Mutating a nanobody against a Marinobacteraceae integrase

A tryptophan on a helix, with valines, histidines and basic side chains around it, marks this site on an integrase from Marinobacteraceae. The sequence used may be just one domain of the protein.

Target: MQLDRVLENLDFRRLQPNERKRYINRIHNVVVVIEKRFPEVVRPDQIKLKHAQYFRNVWLPNHSASERTRQEHMRALGLLVMALGRDQSWLGALGITQPKGRGGRPTSVGVKKQKP

Starting nanobody: QVQLVETGGGLVQPGGSLRLSCTASGFTFRYSAMNWVRQAPGKGLEWLSGISSYIGMAYYADSVKGRFTISRDNAKNTLYLQMNSLQPDDTAVYFCAKSEVLFDDPPEPLRNLEYWGQGTQVTVSS

A model of the two together, with the target as the first chain:
């Protein structure tokens, strides 16, 4: 699944190049898992809440051994939801709090506003 | 049926170079993350490198960073590992392995390796 246009909605300018690479990889991990489980999902606009819930509640708990990997992929899932322009209710349904970063700091990745 | 076949191993002198190949069949190669893992004599498995399925992002264990280069040719269903500046402690059986995703923290990559090749021996000796 091509994510180039979806990823353009995210603002990576505050990240070092290696950090940006890791965030992008983790977002692709989410999408690859969804595609393989739900072969009818071939475009980003077809990603529904049930697909995101599968990743969060089923796949990720069974495939991550560390709290760090789980938290980073939870962040990547939240970024995907925001980049797709989905309703904020998705974040609640996925158990994702708005990221303040460690120690209450803002996240270094935002969503770009599109001009009307 | 998934098959992974490694080739290109052999005997090389310290400081030398080798290029390993892994030919894949039985799955859609471009949709999978691909990995290199080695096992030195009497040692456990060590993840070396991985390359993602879409944009081809490459990751390396610290032990090989700067010396090894992972690459893939999706048209030929082939994964490569270019190994430079080889030392005796690089002596091992080298395995190609397929995963759904590429975790970018090396302590976890071994858990999610779905299919493995039979391995190819690399020996670095004077």
């Amino acid at each position: 699944m091509q994510l180039d246009r979806v990823l353009e909605n995210l603002d990576f300018r505050r990240l070092q190049p290696n950090e940006r690479k890791r965030y992008i990889n983790r977002i692709h991990n989410v999408v690859v898992v969804i595609e393989k489980r739900f072969p009818e999902v071939v475009r980003p606009d077809q990603i529904k809440l049930k697909h995101a819930q599968y990743f969060r509640n089923v796949w990720l708990p069974n495939h991550s051994a560390s709290e760090r990997t789980r938290q980073e992929h939870m962040r990547a899932l939240g970024l995907l939801v925001m980049a797709l322009g989905r309703d904020q209710s998705w974040l609640g349904a996925l158990g994702i709090t708005q990221p303040k970063g460690r120690g209450g700091r803002p996240t270094s990745v935002g969503v770009k506003k599109q001009k009307p | 049926q998934v098959q992974l076949v490694e080739t290109g191993g052999g005997l090389v002198q310290p400081g030398g170079s080798l290029r390993l190949s892994c030919t894949a069949s039985g799955f859609t190669f471009r949709y999978s993350a691909m990995n290199w893992v080695r096992q030195a004599p009497g040692k456990g498995l060590e993840w070396l490198s991985g390359i993602s399925s879409y944009i081809g992002m490459a990751y390396y264990a610290d032990s090989v960073k700067g010396r090894f280069t992972i690459s893939r040719d999706n048209a030929k269903n082939t994964l490569y590992l270019q190994m430079n500046s080889l030392q005796p402690d690089d002596t091992a059986v080298y395995f190609c392995a397929k995963s759904e995703v590429l975790f970018d923290d090396p302590p976890e990559p071994l858990r999610n390796l779905e299919y493995w090749g039979q391995g190819t021996q690399v020996t670095v000796s004077s």

Every structure and every change in binding described here is computed, not measured. Numbering is sequential along each chain and follows no antibody scheme. Mutations are always in the nanobody, and each mutant is made from and compared with the incumbent, the best design so far. Its mutations carry forward only if it becomes the new incumbent.

1. D105 in CDR3 only grazes target R68 and T69. What does D105L do?

Result: Predicted affinity decreases sharply, and no reliable binding pose emerges. Such light contacts do not explain the loss, though the aspartate may support the loop's shape or complement the nearby positive charge.

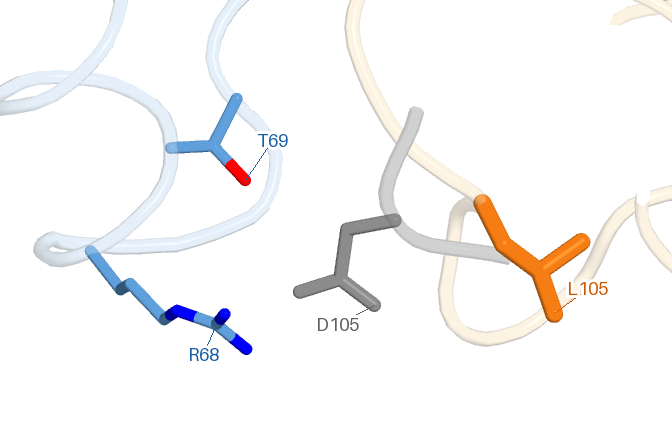
D105L beside target R68 and T69, with the old side chain gray, the new one orange and target residues blue. Throughout, dashed lines are the polar contacts of just the one model drawn; only those that persist from model to model count as bonds in the text.

2. The backbone of L102 in CDR3 hydrogen-bonds to target N25 and N29. How does L102N fare?

Result: The modelled interaction gets much weaker, leaving the nanobody's placement uncertain. Asparagine offers the same backbone groups, so the leucine side chain may help hold them in position.

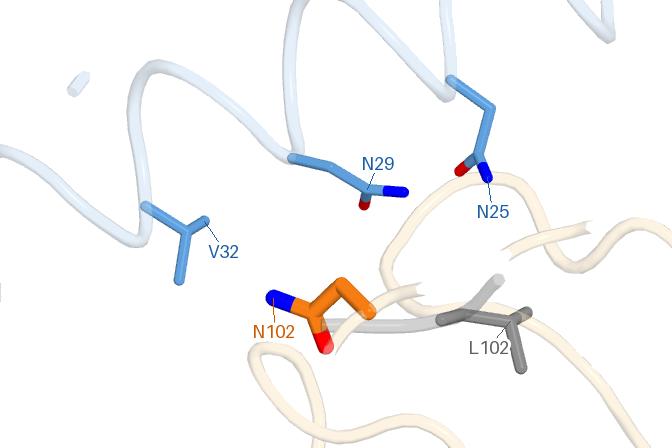
L102N with target N25, N29 and V32.

3. A58 in CDR2 has no consistent target contact, while F103 in CDR3 rests against target W59, H63, T69 and H73. What follows from A58E/F103W?

Result: Computed binding goes down. E58 finds no steady partner, W103 keeps all of those contacts except H63, and nanobody N112 also stops packing against that histidine. The larger ring may disturb this corner, but its effect cannot be separated from that of A58E.

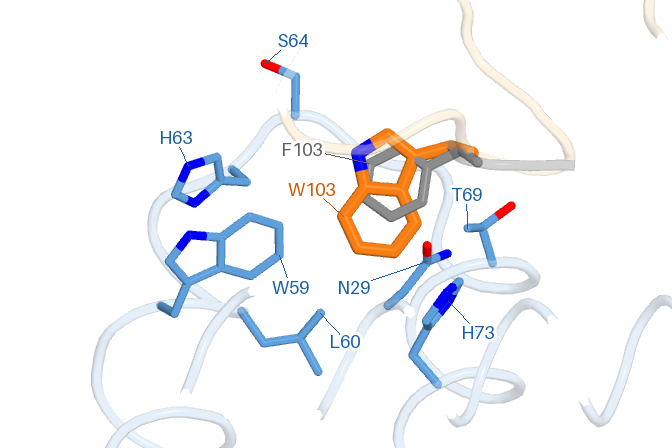
F103W among target residues including W59, H63, T69 and H73.

4. In CDR2, G56 makes no lasting contact and M57 lies against target K21 and N25. What is the effect of G56D/M57I?

Result: The pair is predicted to strengthen binding, and this mutant becomes the incumbent. D56 brushes target K21, while I57 packs against target N25. An acid near the lysine and a less flexible hydrophobic side chain could each contribute.

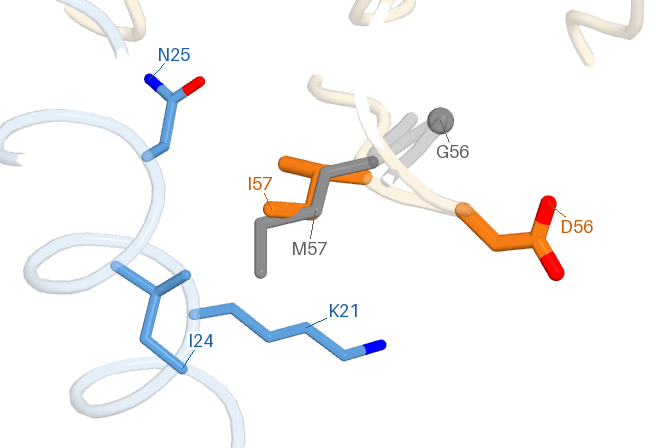
G56D/M57I with target K21, I24 and N25.

5. Also in CDR2, S52 lightly touches target N25, and I55 has no regular partner. How does S52N/I55G compare?

Result: Computed binding goes down steeply, with no dependable pose. The sparse contacts offer little explanation; perhaps the larger asparagine or the flexible glycine changes the loop's shape.

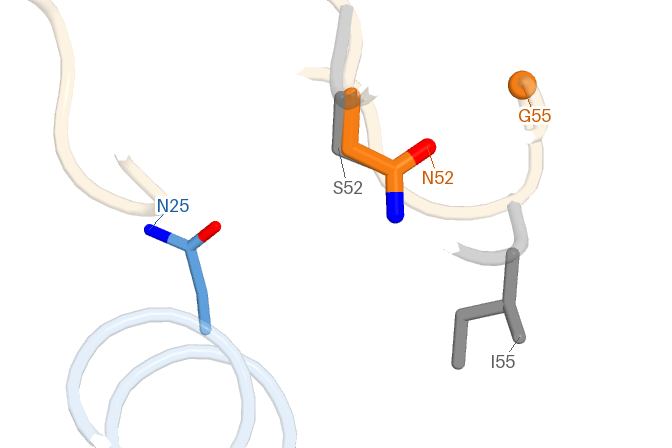
S52N/I55G overlaid on the incumbent's pose, near target N25.

6. I57 in CDR2 sits against target N25, and E100 in CDR3 against target K36. What happens with I57L/E100K?

Result: Predicted affinity decreases greatly, and the complex cannot be modelled with confidence. Repulsion between the new lysine and target K36 is a plausible cause, although the altered branching at position 57 may also matter.

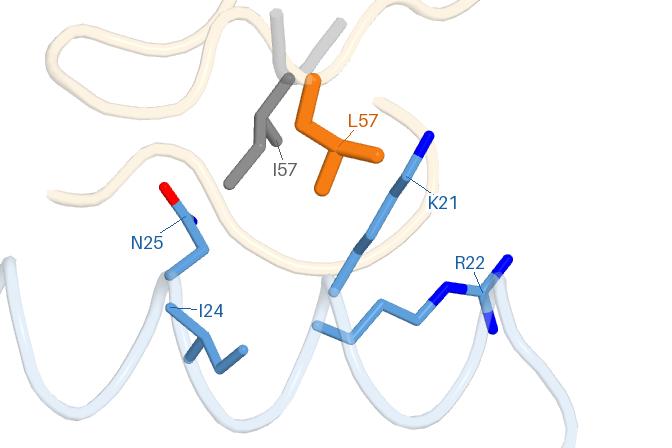
I57L with target K21, R22, I24 and N25.

7. In CDR3, V101 contacts target N29 and W59. E108 lies along target S64, A65 and T69, hydrogen-bonding to the backbone of A65 and S66 and the side chains of S66 and T69. What does V101T/E108Y do?

Result: It is predicted to weaken binding severely, and no clear pose remains. Tyrosine probably cannot reproduce the carboxylate's hydrogen bonds, while threonine brings a hydroxyl to a largely nonpolar contact. Either could be responsible.

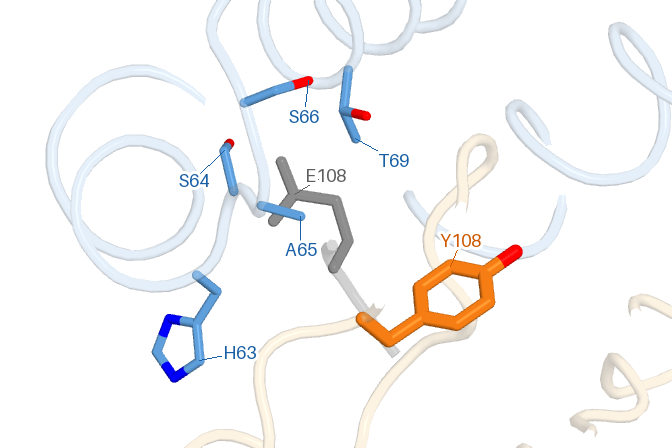
E108Y with target H63, S64, A65, S66 and T69.

8. V101 leans on target N29 and W59, and F103 on target W59, T69 and H73. How does V101I/F103G fare?

Result: The modelled interaction gets far weaker, without a trustworthy arrangement of the chains. Removing the ring that meets target W59 is the likelier cause, though isoleucine could also crowd the site.

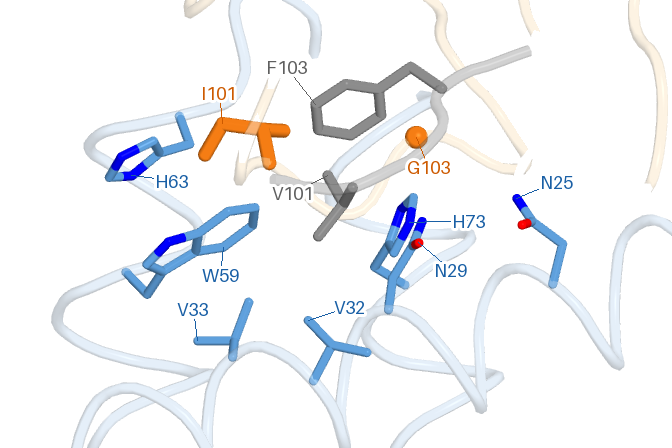
V101I/F103G overlaid on the incumbent's pose, with target residues including N29, W59 and H73.

9. D104 in CDR3 packs against target R22 and forms salt bridges with both R22 and R26. What follows from D104W?

Result: Predicted affinity decreases by a wide margin, and the pose becomes uncertain. Tryptophan is bulky and uncharged, so it presumably forfeits the salt bridges and may fit poorly beside the arginines.

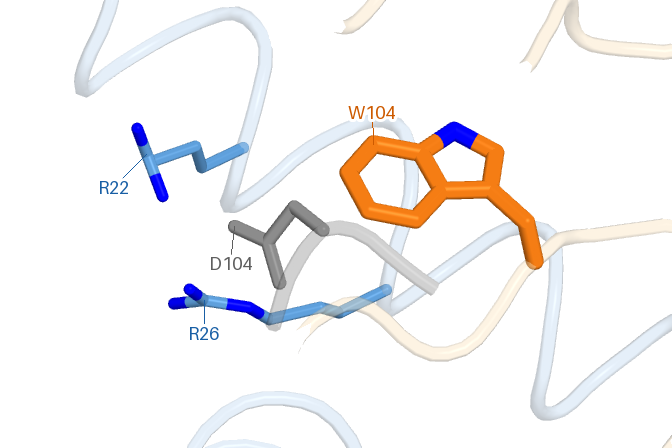
D104W overlaid on the incumbent's pose, beside target R22 and R26.

10. V101 touches target N29 and W59, while D104 pairs with target R22 and R26. What is the effect of V101F/D104E?

Result: Computed binding goes down sharply, leaving no credible pose. Glutamate preserves the charge, which points toward shape: the ring may be too large, the acid too long, or both.

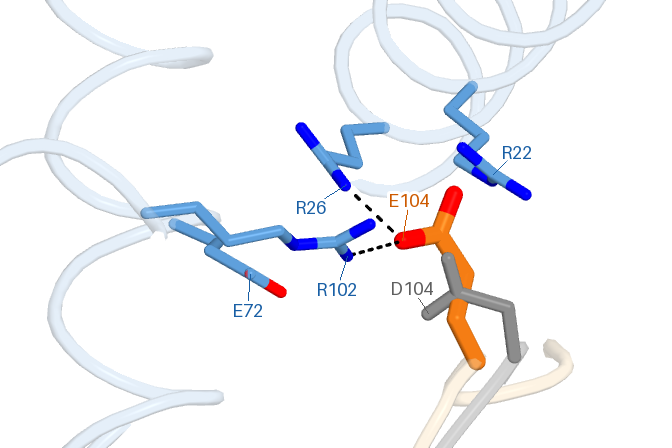
D104E with target R22, R26, E72 and R102.

11. I55 in CDR2 has no stable contact, whereas F103 in CDR3 meets target W59, T69 and H73. How does I55G/F103G compare?

Result: The pair is predicted to weaken binding greatly, and the nanobody has no settled placement. Losing the aromatic contact is a likely reason, but both mutations have appeared in other unfavorable pairs and neither is tested alone.

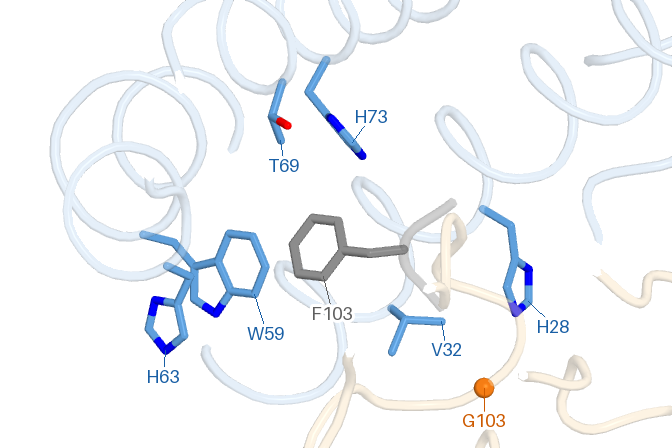
F103G overlaid on the incumbent's pose, with target residues including W59, T69 and H73.

12. In CDR3, E100 lies against target K36, while N112 packs against target H63 and hydrogen-bonds to its backbone. What happens with E100L/N112T?

Result: The modelled interaction gets much weaker and yields no reliable pose. Threonine may be too short to reach the backbone of target H63, but this mutant alone cannot distinguish that from an effect of E100L.

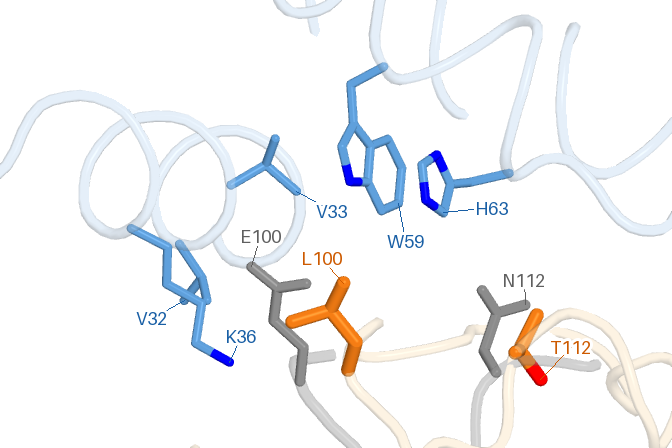
E100L/N112T with target V32, V33, K36, W59 and H63.

13. V101 and F103 share target W59, with the valine also touching target N29 and the phenylalanine target T69 and H73. What does V101Y/F103T do?

Result: Predicted affinity decreases steeply, and no convincing complex emerges. A ring at position 101 apparently cannot replace one at 103, suggesting that the site suits the original arrangement of small and large side chains.

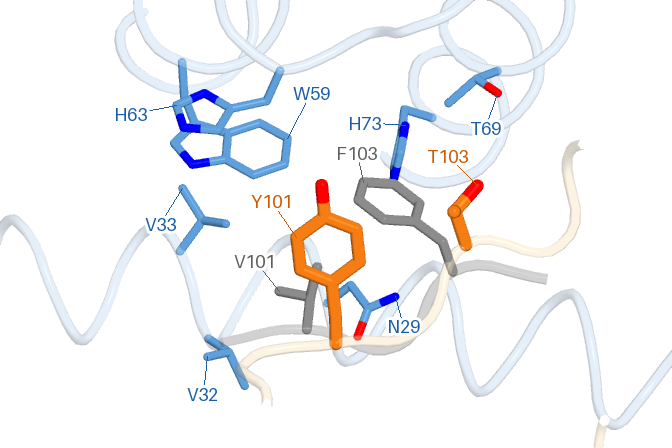
V101Y/F103T among target residues including N29, W59, T69 and H73.

14. P109 in CDR3 makes no persistent contact with the target. How does P109N fare?

Result: Computed binding goes up, so N109 joins the incumbent. It has no steady target contact either. Nanobody E108 stops packing against target A65, and nanobody D104 now lies near the like-charged target E72. Neither shift explains the gain; removing proline may let the loop adopt a more favorable shape.

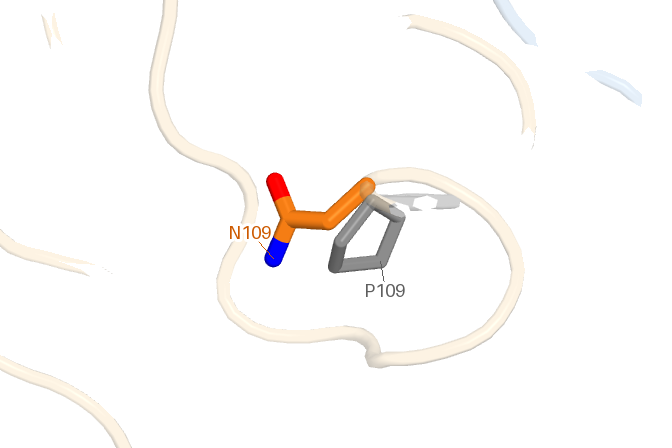
P109N, with no target residue close enough to draw.

15. Y31 in CDR1 has no regular target partner, while E100 in CDR3 rests on target K36 and hydrogen-bonds to target W59. What follows from Y31K/E100L?

Result: The modelled interaction gets stronger, and both mutations carry forward. K31 makes no steady contact, but L100 packs against target V32, V33 and K36. This hydrophobic packing may outweigh losing both the hydrogen bond and a salt bridge between nanobody E114 and target K36, though K31 could contribute indirectly. The outcome casts suspicion on N112T in mutant 12, with the caveat that positions 31 and 109 also differ.

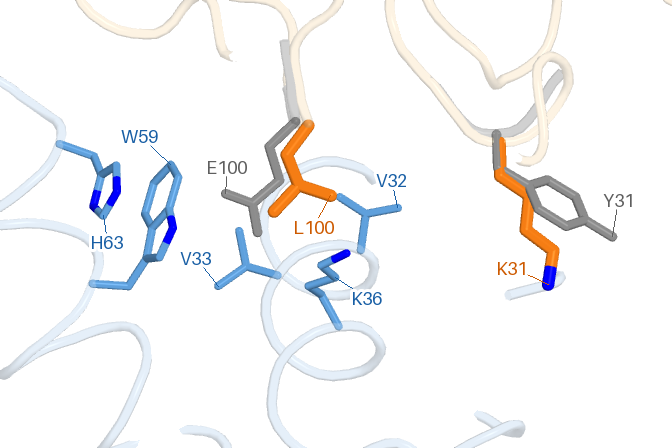
Y31K/E100L with target V32, V33, K36, W59 and H63.

16. In CDR2, Y54 nestles against target L3, L7, I24 and H28, and Y59 lies on target R22. What is the effect of Y54E/Y59E?

Result: Computed binding goes down heavily, and the pose is no longer dependable. An acid might suit target R22, so the likelier problem is the charge that E54 brings to a mostly hydrophobic patch, although the two mutations are not separated.

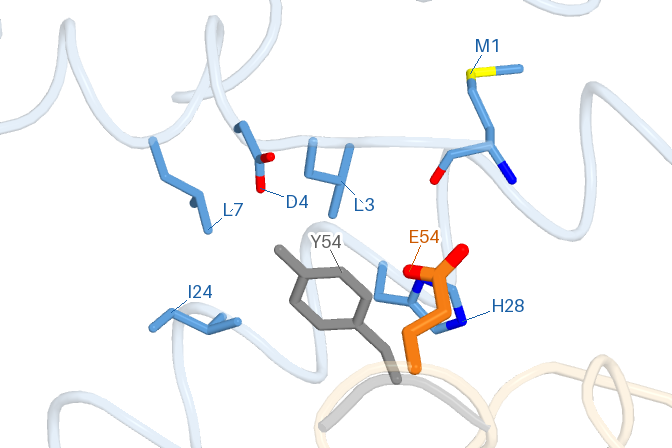
Y54E overlaid on the incumbent's pose, with target residues including L3, L7, I24 and H28.

The best design overall is mutant 15, which carries Y31K/G56D/M57I/E100L/P109N. Its predicted binding is far stronger than that of the starting nanobody, and its interface is modelled with confidence.

Final nanobody: QVQLVETGGGLVQPGGSLRLSCTASGFTFRKSAMNWVRQAPGKGLEWLSGISSYIDIAYYADSVKGRFTISRDNAKNTLYLQMNSLQPDDTAVYFCAKSLVLFDDPPENLRNLEYWGQGTQVTVSS

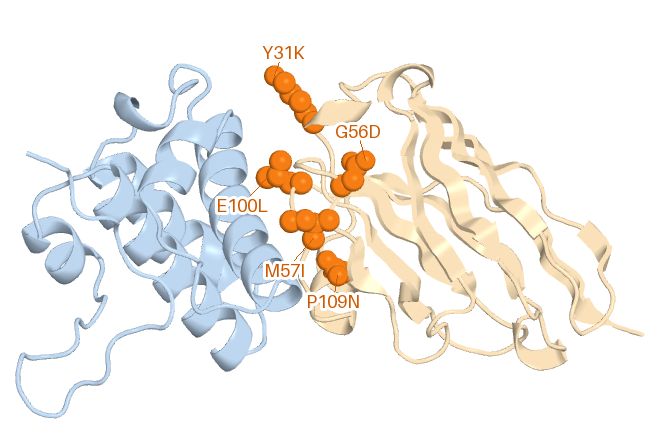
The whole final complex, with the target pale blue, the nanobody pale orange and side chains that differ from the start as orange spheres.

Against this target, the predictions favor a CDR3 with a hydrophobic center: leucine at 100 against target V32, V33 and K36, a compact valine at 101 and phenylalanine at 103 around target W59, and leucine at 102 with its backbone bonded to target N25 and N29. Polar anchors complete the loop. D104 pairs with target R22 and R26, E108 hydrogen-bonds to target A65, S66 and T69, and N112 reaches the backbone of target H63. Aspartate is preferred to leucine at 105, and asparagine to proline at 109, despite little direct contact.

In CDR2, the predictions favor Y54 on the hydrophobic patch, Y59 against target R22, and D56 together with I57 near target K21 and N25. They argue against removing the acid at 104 or replacing L102 with asparagine. Less certainly, because these changes come in pairs, they also disfavor extra bulk at 101, losing or enlarging the ring at 103, replacing the hydrogen-bonding side chains at 108 and 112, glycine at 55, a positive charge at 100 and a negative one at 54.